Interviewer: The target is a Barwin domain-containing protein from Xylariales: MFSLTKIVAAVGLVATSAVAFTGDLTHYDAGLGACGWTNTASDMIVALAIAQYGTDANPNNAAVCGKQIAINYNGKTVVAEVVDKCWGCASGDIDVSNAVFSQLTDLGVGRVQVTWDFI

The starting nanobody, numbered sequentially, is: QVQLVESGGALVQPGGSLRLSCAASGFTVSGENMRWYRQAPGKEREWVAGMYPKINLLSYEDSVKGRFTISRDDARNTVYLQMNSLKPEDTAVYYCNVRYGQHYWGQGTQVTVSS

Designer: Every structure and outcome here is a computed prediction, which real binding may not follow.

Interviewer: Does R35L+I55V+S59G weaken or strengthen the nanobody's grip?

Designer: It greatly weakens the predicted grip, leaving no reliable pose. The binder's framework Arg35 originally hydrogen-bonds to target Gln68. In CDR2, Ile55 rests against target Ile119 and Ser59 bonds to target Thr77's backbone. Leucine and glycine lack those side-chain bonds and valine has less reach, so any could contribute.

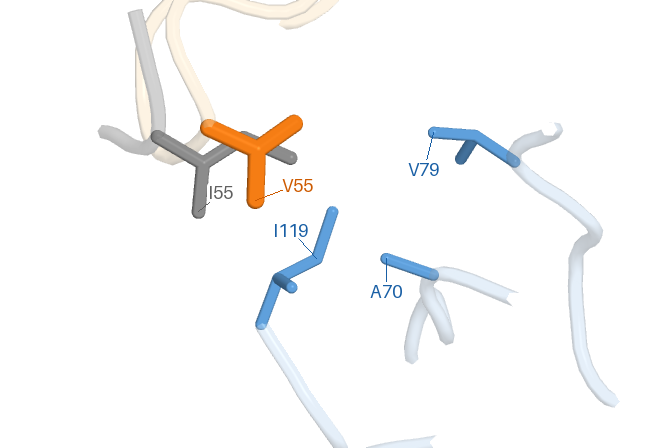
I55V near target Ala70, Val79 and Ile119, with the old side chain gray, the new orange and target residues blue. These views use one predicted model apiece and draw its polar contacts as dashes; the text goes by what most predictions agree on, which may be fewer bonds.

Interviewer: Would N33K+R35Q disrupt binding?

Designer: Yes, severely, in the prediction: no dependable complex emerges. The starting binder's Asn33, in CDR1, and Arg35 both hydrogen-bond to target Gln68. The replacements are polar too, but their different lengths may spoil that geometry.

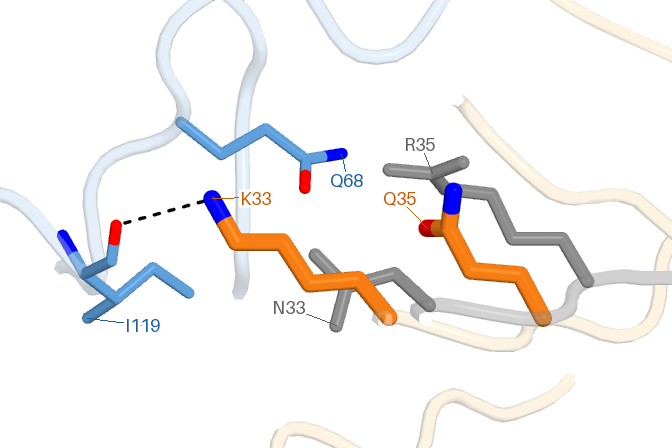
N33K+R35Q beside target Gln68 and Ile119.

Interviewer: True or false: N33P+L57N+R99K strengthens binding.

Designer: False; predicted binding is far weaker, with no settled pose. Binder Arg99, in CDR3, normally bonds to target Gly66's backbone and forms a salt bridge with target Glu81. Lysine keeps the charge but offers fewer bonding directions. Proline also removes the amide facing target Gln68, and asparagine replaces the leucine lying against target Thr77.

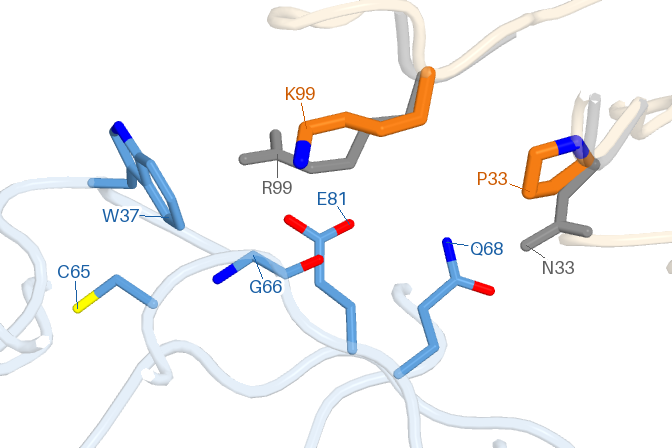
R99K and N33P laid onto the earlier pose, near target Gly66, Gln68 and Glu81.

Interviewer: Does Y52F+L57S impair binding?

Designer: Yes, modelled binding suffers badly and the placement becomes uncertain. The binder's CDR2 residues Tyr52 and Leu57 cover target Val79 and Thr77 on a strand. Losing the hydroxyl or shrinking the leucine could loosen that fit.

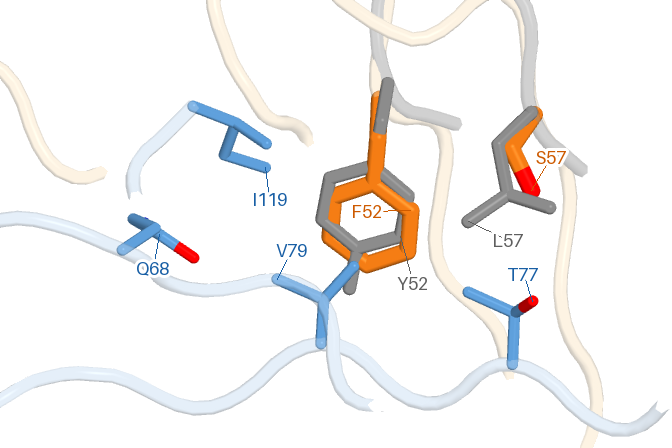
Y52F+L57S near target Thr77, Val79 and Ile119.

Interviewer: Is the grip weaker or stronger with I55F+S59E+R99N?

Designer: Much weaker, by prediction, without a credible pose. Asparagine is probably too short to span target Gly66 and Glu81 as binder Arg99 does. The candidate also puts bulk by target Ile119 and a negative charge by target Thr77's backbone.

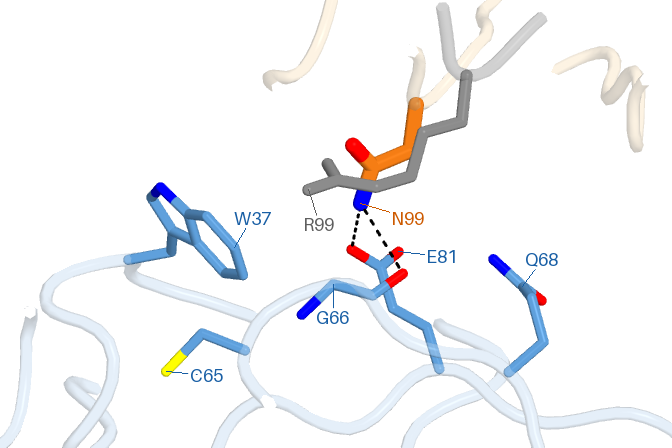
R99N near target Gly66, Gln68 and Glu81.

Interviewer: Would N33P+I55R+L57I disrupt binding?

Designer: No, predicted binding looks about the same. Binder Pro33 only grazes target Gln68, but Arg55 keeps the contact with target Ile119 and adds a bond to target Phe118's backbone. Binder Ile57 trades target Thr77 for Ile119, which binder Tyr52 now also meets, while some framework contacts fade. Gains plausibly offset losses, and the starting sequence remains the working design.

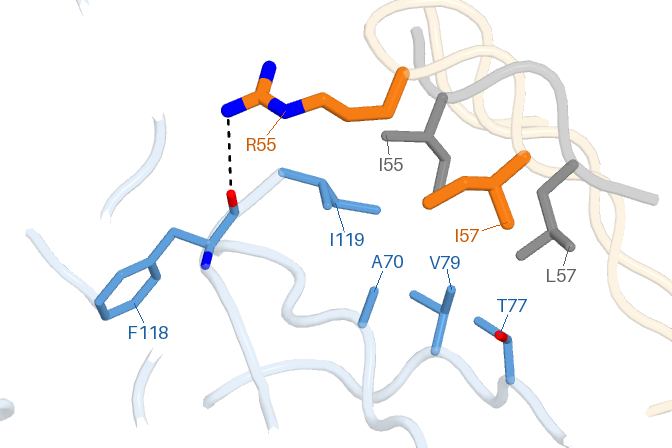
I55R and L57I near target Thr77, Phe118 and Ile119.

Interviewer: True or false: R99Q+Q102K strengthens binding.

Designer: True, predicted binding improves, and this becomes the working design. Binder Gln99 gives up the salt bridge but keeps the bond to target Gly66's backbone and hydrogen-bonds to target Gln68 and Glu81. An amide, both donor and acceptor, may suit that polar patch. CDR3 position 102 makes no lasting contact before or after, though its contribution can't be excluded.

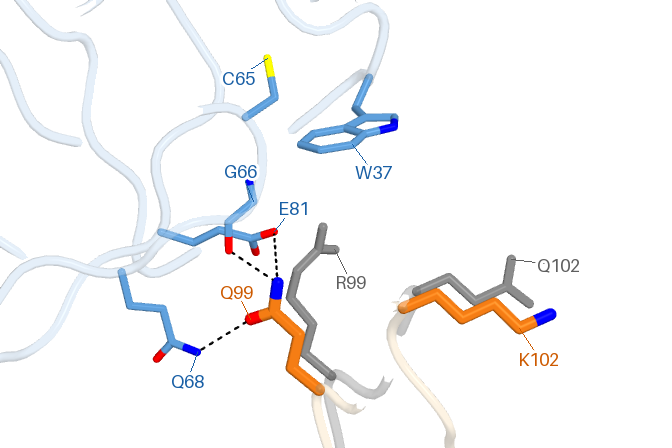
R99Q+Q102K with target Gly66, Gln68 and Glu81.

Interviewer: Does R35N+I55F+S59K impair binding?

Designer: Yes, heavily; the prediction no longer places the binder reliably. Binder Ser59 by now only brushes target Thr77 and Val78, though lysine needs more room. Asparagine may fall short of target Gln68, which binder Arg35 reaches, and phenylalanine may crowd target Ile119.

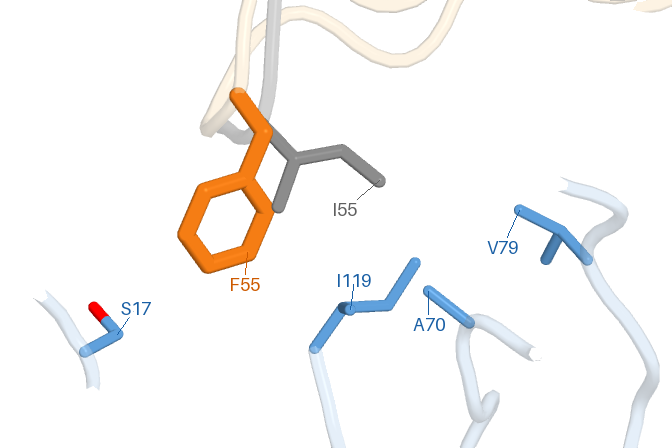
I55F laid onto the earlier pose, near target Ala70, Val79 and Ile119.

Interviewer: Does L57Y+H103D loosen or tighten the grip?

Designer: It loosens the computed grip considerably, with no trustworthy pose. Binder His103, in CDR3, lies against target Glu81 and hydrogen-bonds to it, whereas aspartate would likely be repelled. Tyrosine also enlarges the side chain facing target Thr77.

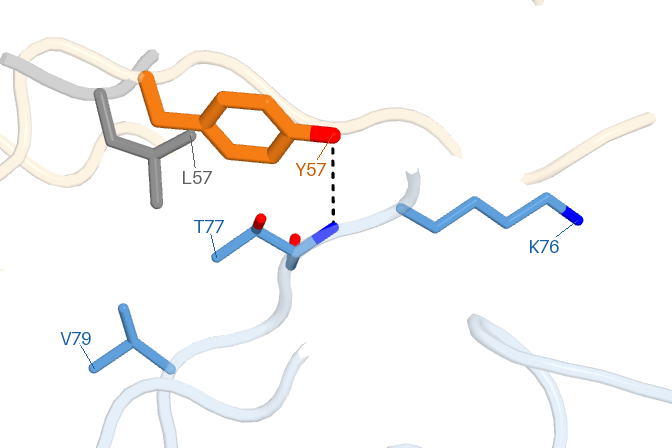
L57Y near target Lys76, Thr77 and Val79.

Interviewer: Would N33L+H103N disrupt binding?

Designer: Yes, predicted binding falls sharply and the arrangement is unresolved. Asparagine lacks the ring that binder His103 sets against target Glu81. Binder Asn33 only skims target Gln68 and Ile119 in the working design, but leucine may sit poorly beside the glutamine's amide.

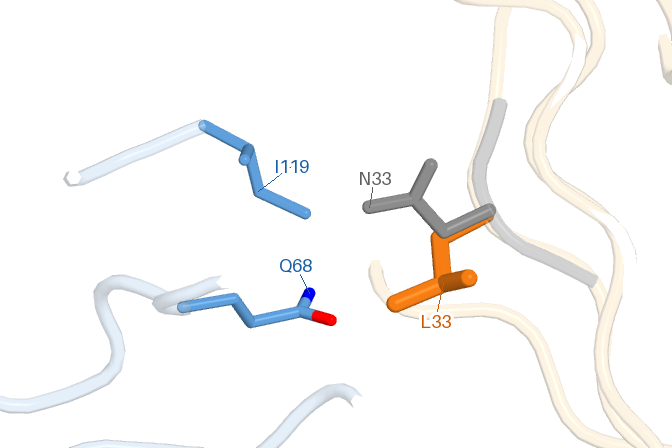
N33L laid onto the earlier pose, near target Gln68 and Ile119.

Interviewer: True or false: L57K+Q99Y+H103R strengthens binding.

Designer: True, predicted binding improves greatly, giving a new working design with a shifted pose. Binder Tyr99 exchanges glutamine's hydrogen bonds for one to target Ala63's backbone and lies across target Gly66 and Lys67; glycine plausibly leaves room for a ring. Binder Arg103 leans on target Trp37 and turns histidine's hydrogen bond with Glu81 into a salt bridge. Binder Lys57 keeps leucine's contact with target Thr77.

Elsewhere, binder Arg35 swaps its hydrogen bond to target Gln68 for packing and also pairs with Glu81. Binder Asn33 bonds to target Ile119's backbone, while framework Glu44 releases target Thr40. Two arginines around one carboxylate look complementary, but no substitution can take sole credit.

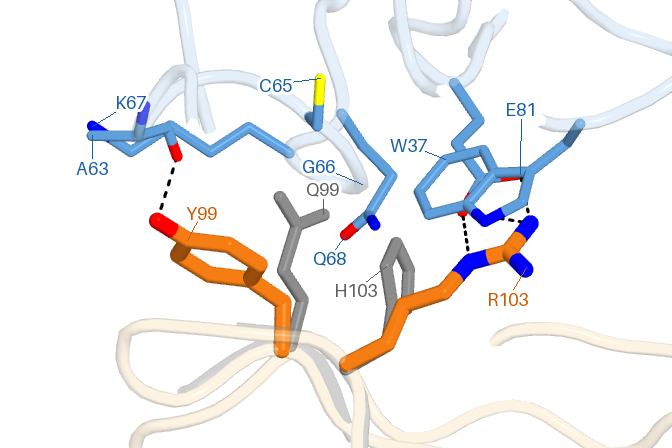
Q99Y and H103R near target Trp37, Ala63, Gly66, Lys67 and Glu81, with the old binder laid onto the new pose.

Interviewer: Does N33K+R103W impair binding?

Designer: Yes, expected binding drops steeply, with no convincing pose. Tryptophan might stack on target Trp37 but cannot replace binder Arg103's salt bridge to Glu81. Lysine also displaces binder Asn33, which now bonds to both target Gln68 and Ile119's backbone.

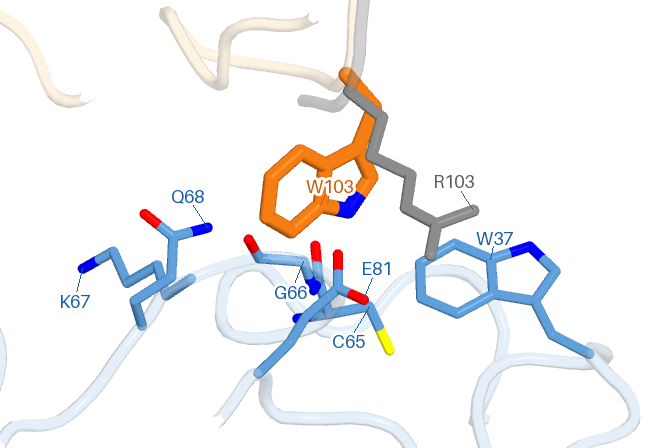
R103W laid onto the earlier pose, near target Trp37 and Glu81.

Interviewer: Does I55L+K57Y weaken or strengthen the grip?

Designer: It weakens the predicted grip substantially. Binder Leu55 still meets target Ile119, while Tyr57 replaces lysine's packing against target Thr77 with a bond to its backbone and contact with Val79. The framework gains contacts too, but binder Lys54 loses its bond to target Phe118's backbone. That may matter, though the contacts don't fully explain so large a drop.

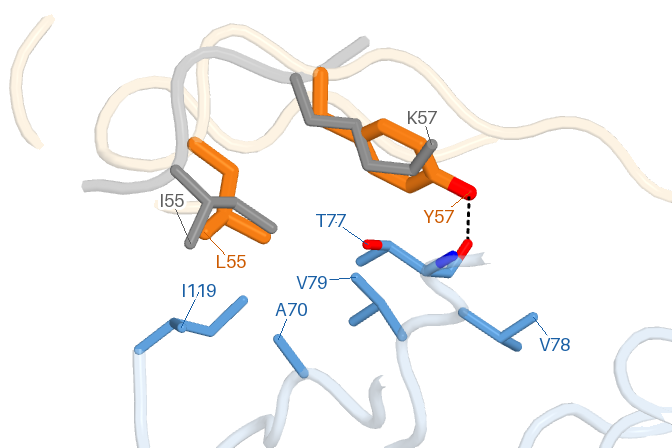
I55L+K57Y near target Thr77, Val79 and Ile119.

Interviewer: Would I55Y+R103K disrupt binding?

Designer: Yes, drastically, in a prediction that finds no clear pose. Lysine preserves the charge facing target Glu81 but lacks arginine's flat end, which may suit target Trp37. Tyrosine could also be too bulky where binder Ile55 meets target Ile119.

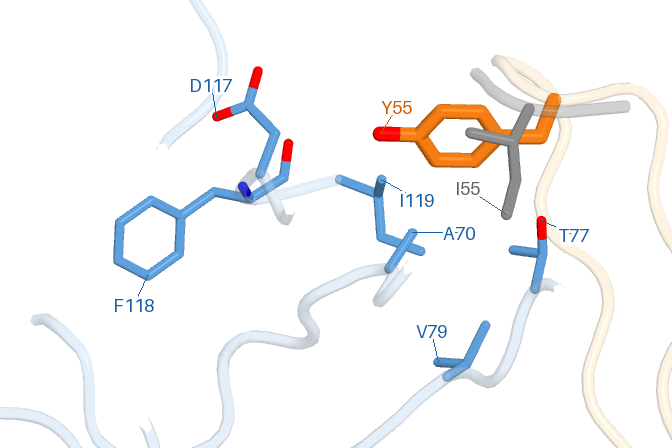
I55Y laid onto the earlier pose, near target Val79, Phe118 and Ile119.

Interviewer: True or false: N33P+L58K+R103H strengthens binding.

Designer: False; modelled binding is much weaker, and the pose moves. Binder His103 still touches target Trp37, but the salt bridge to Glu81 becomes a hydrogen bond. Binder Pro33 rests against target Gln68 without either of asparagine's bonds, and CDR2 position 58 makes no steady contact either way. Binder Arg35 leaves Gln68, Tyr52 leaves Ile119 and Lys54 releases Phe118, losses that new contacts elsewhere apparently don't repay.

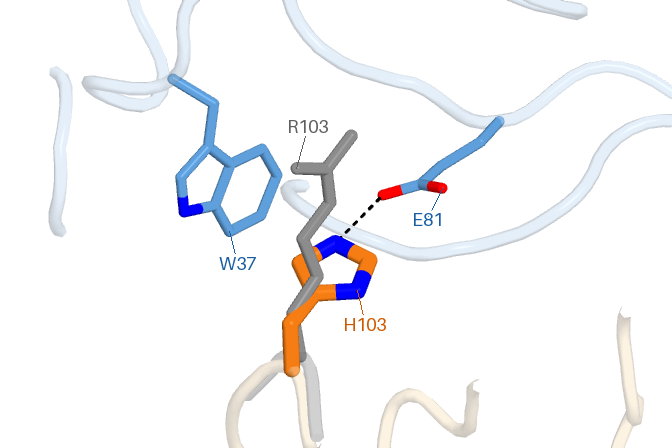
R103H near target Trp37 and Glu81, with the old binder laid onto the new pose.

Interviewer: Does R35Y+I55T+G101Q impair binding?

Designer: Yes, predicted binding is far poorer and the docking uncertain. Tyrosine removes binder Arg35's charge from target Glu81, and threonine offers less hydrophobic surface to target Ile119. Glutamine also adds bulk where CDR3's Gly101 passes close to target Ala63.

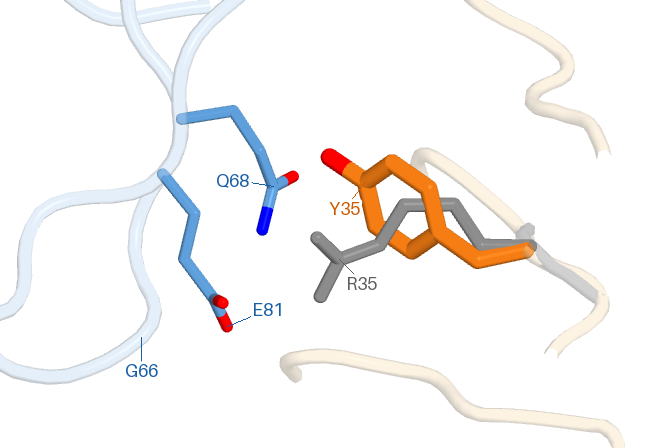
R35Y near target Gly66, Gln68 and Glu81.

Interviewer: Is the grip weaker or stronger with R35Q+K54L?

Designer: Far weaker, as computed, with no secure placement. Glutamine cannot form binder Arg35's salt bridge to target Glu81. Leucine might retain binder Lys54's contact with target Ile119, but has no amine to bond to Phe118's backbone.

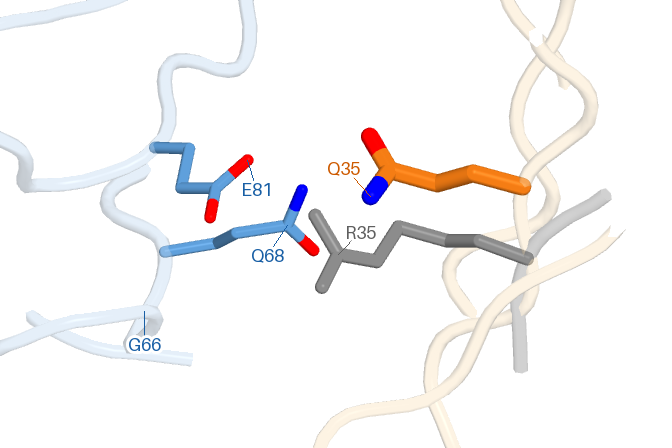
R35Q near target Gly66, Gln68 and Glu81.

Interviewer: Which design comes out best overall?

Designer: The one carrying L57K+R99Y+Q102K+H103R relative to the start, with a confidently modelled interface and far better predicted binding: QVQLVESGGALVQPGGSLRLSCAASGFTVSGENMRWYRQAPGKEREWVAGMYPKINKLSYEDSVKGRFTISRDDARNTVYLQMNSLKPEDTAVYYCNVYYGKRYWGQGTQVTVSS

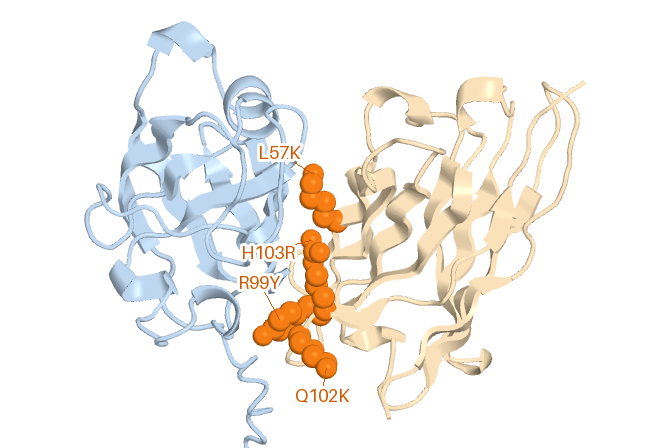
The final complex, target pale blue and binder pale orange, with side chains that differ from the start as orange spheres.

Interviewer: What does this target want from a binder?

Designer: The predictions favor arginines at binder positions 35 and 103 around target Glu81, also lying against target Gln68 and Trp37, respectively. They favor tyrosine at 99, covering target Gly66 and Lys67 and bonding to Ala63's backbone, and a small amide at 33 bridging target Gln68 and Ile119's backbone.

In CDR2, the favored arrangement has Tyr52, Lys54 and Ile55 around target Ile119, with Tyr52 also covering Val79 and Lys54 bonding to Phe118's backbone. Leucine or lysine at 57 supplies a hydrocarbon stretch against target Thr77.

The predictions discourage replacing either arginine, putting an acid near target Glu81, or placing aromatic rings at binder positions 55 and 57. Every candidate combines substitutions, so these preferences remain inferences.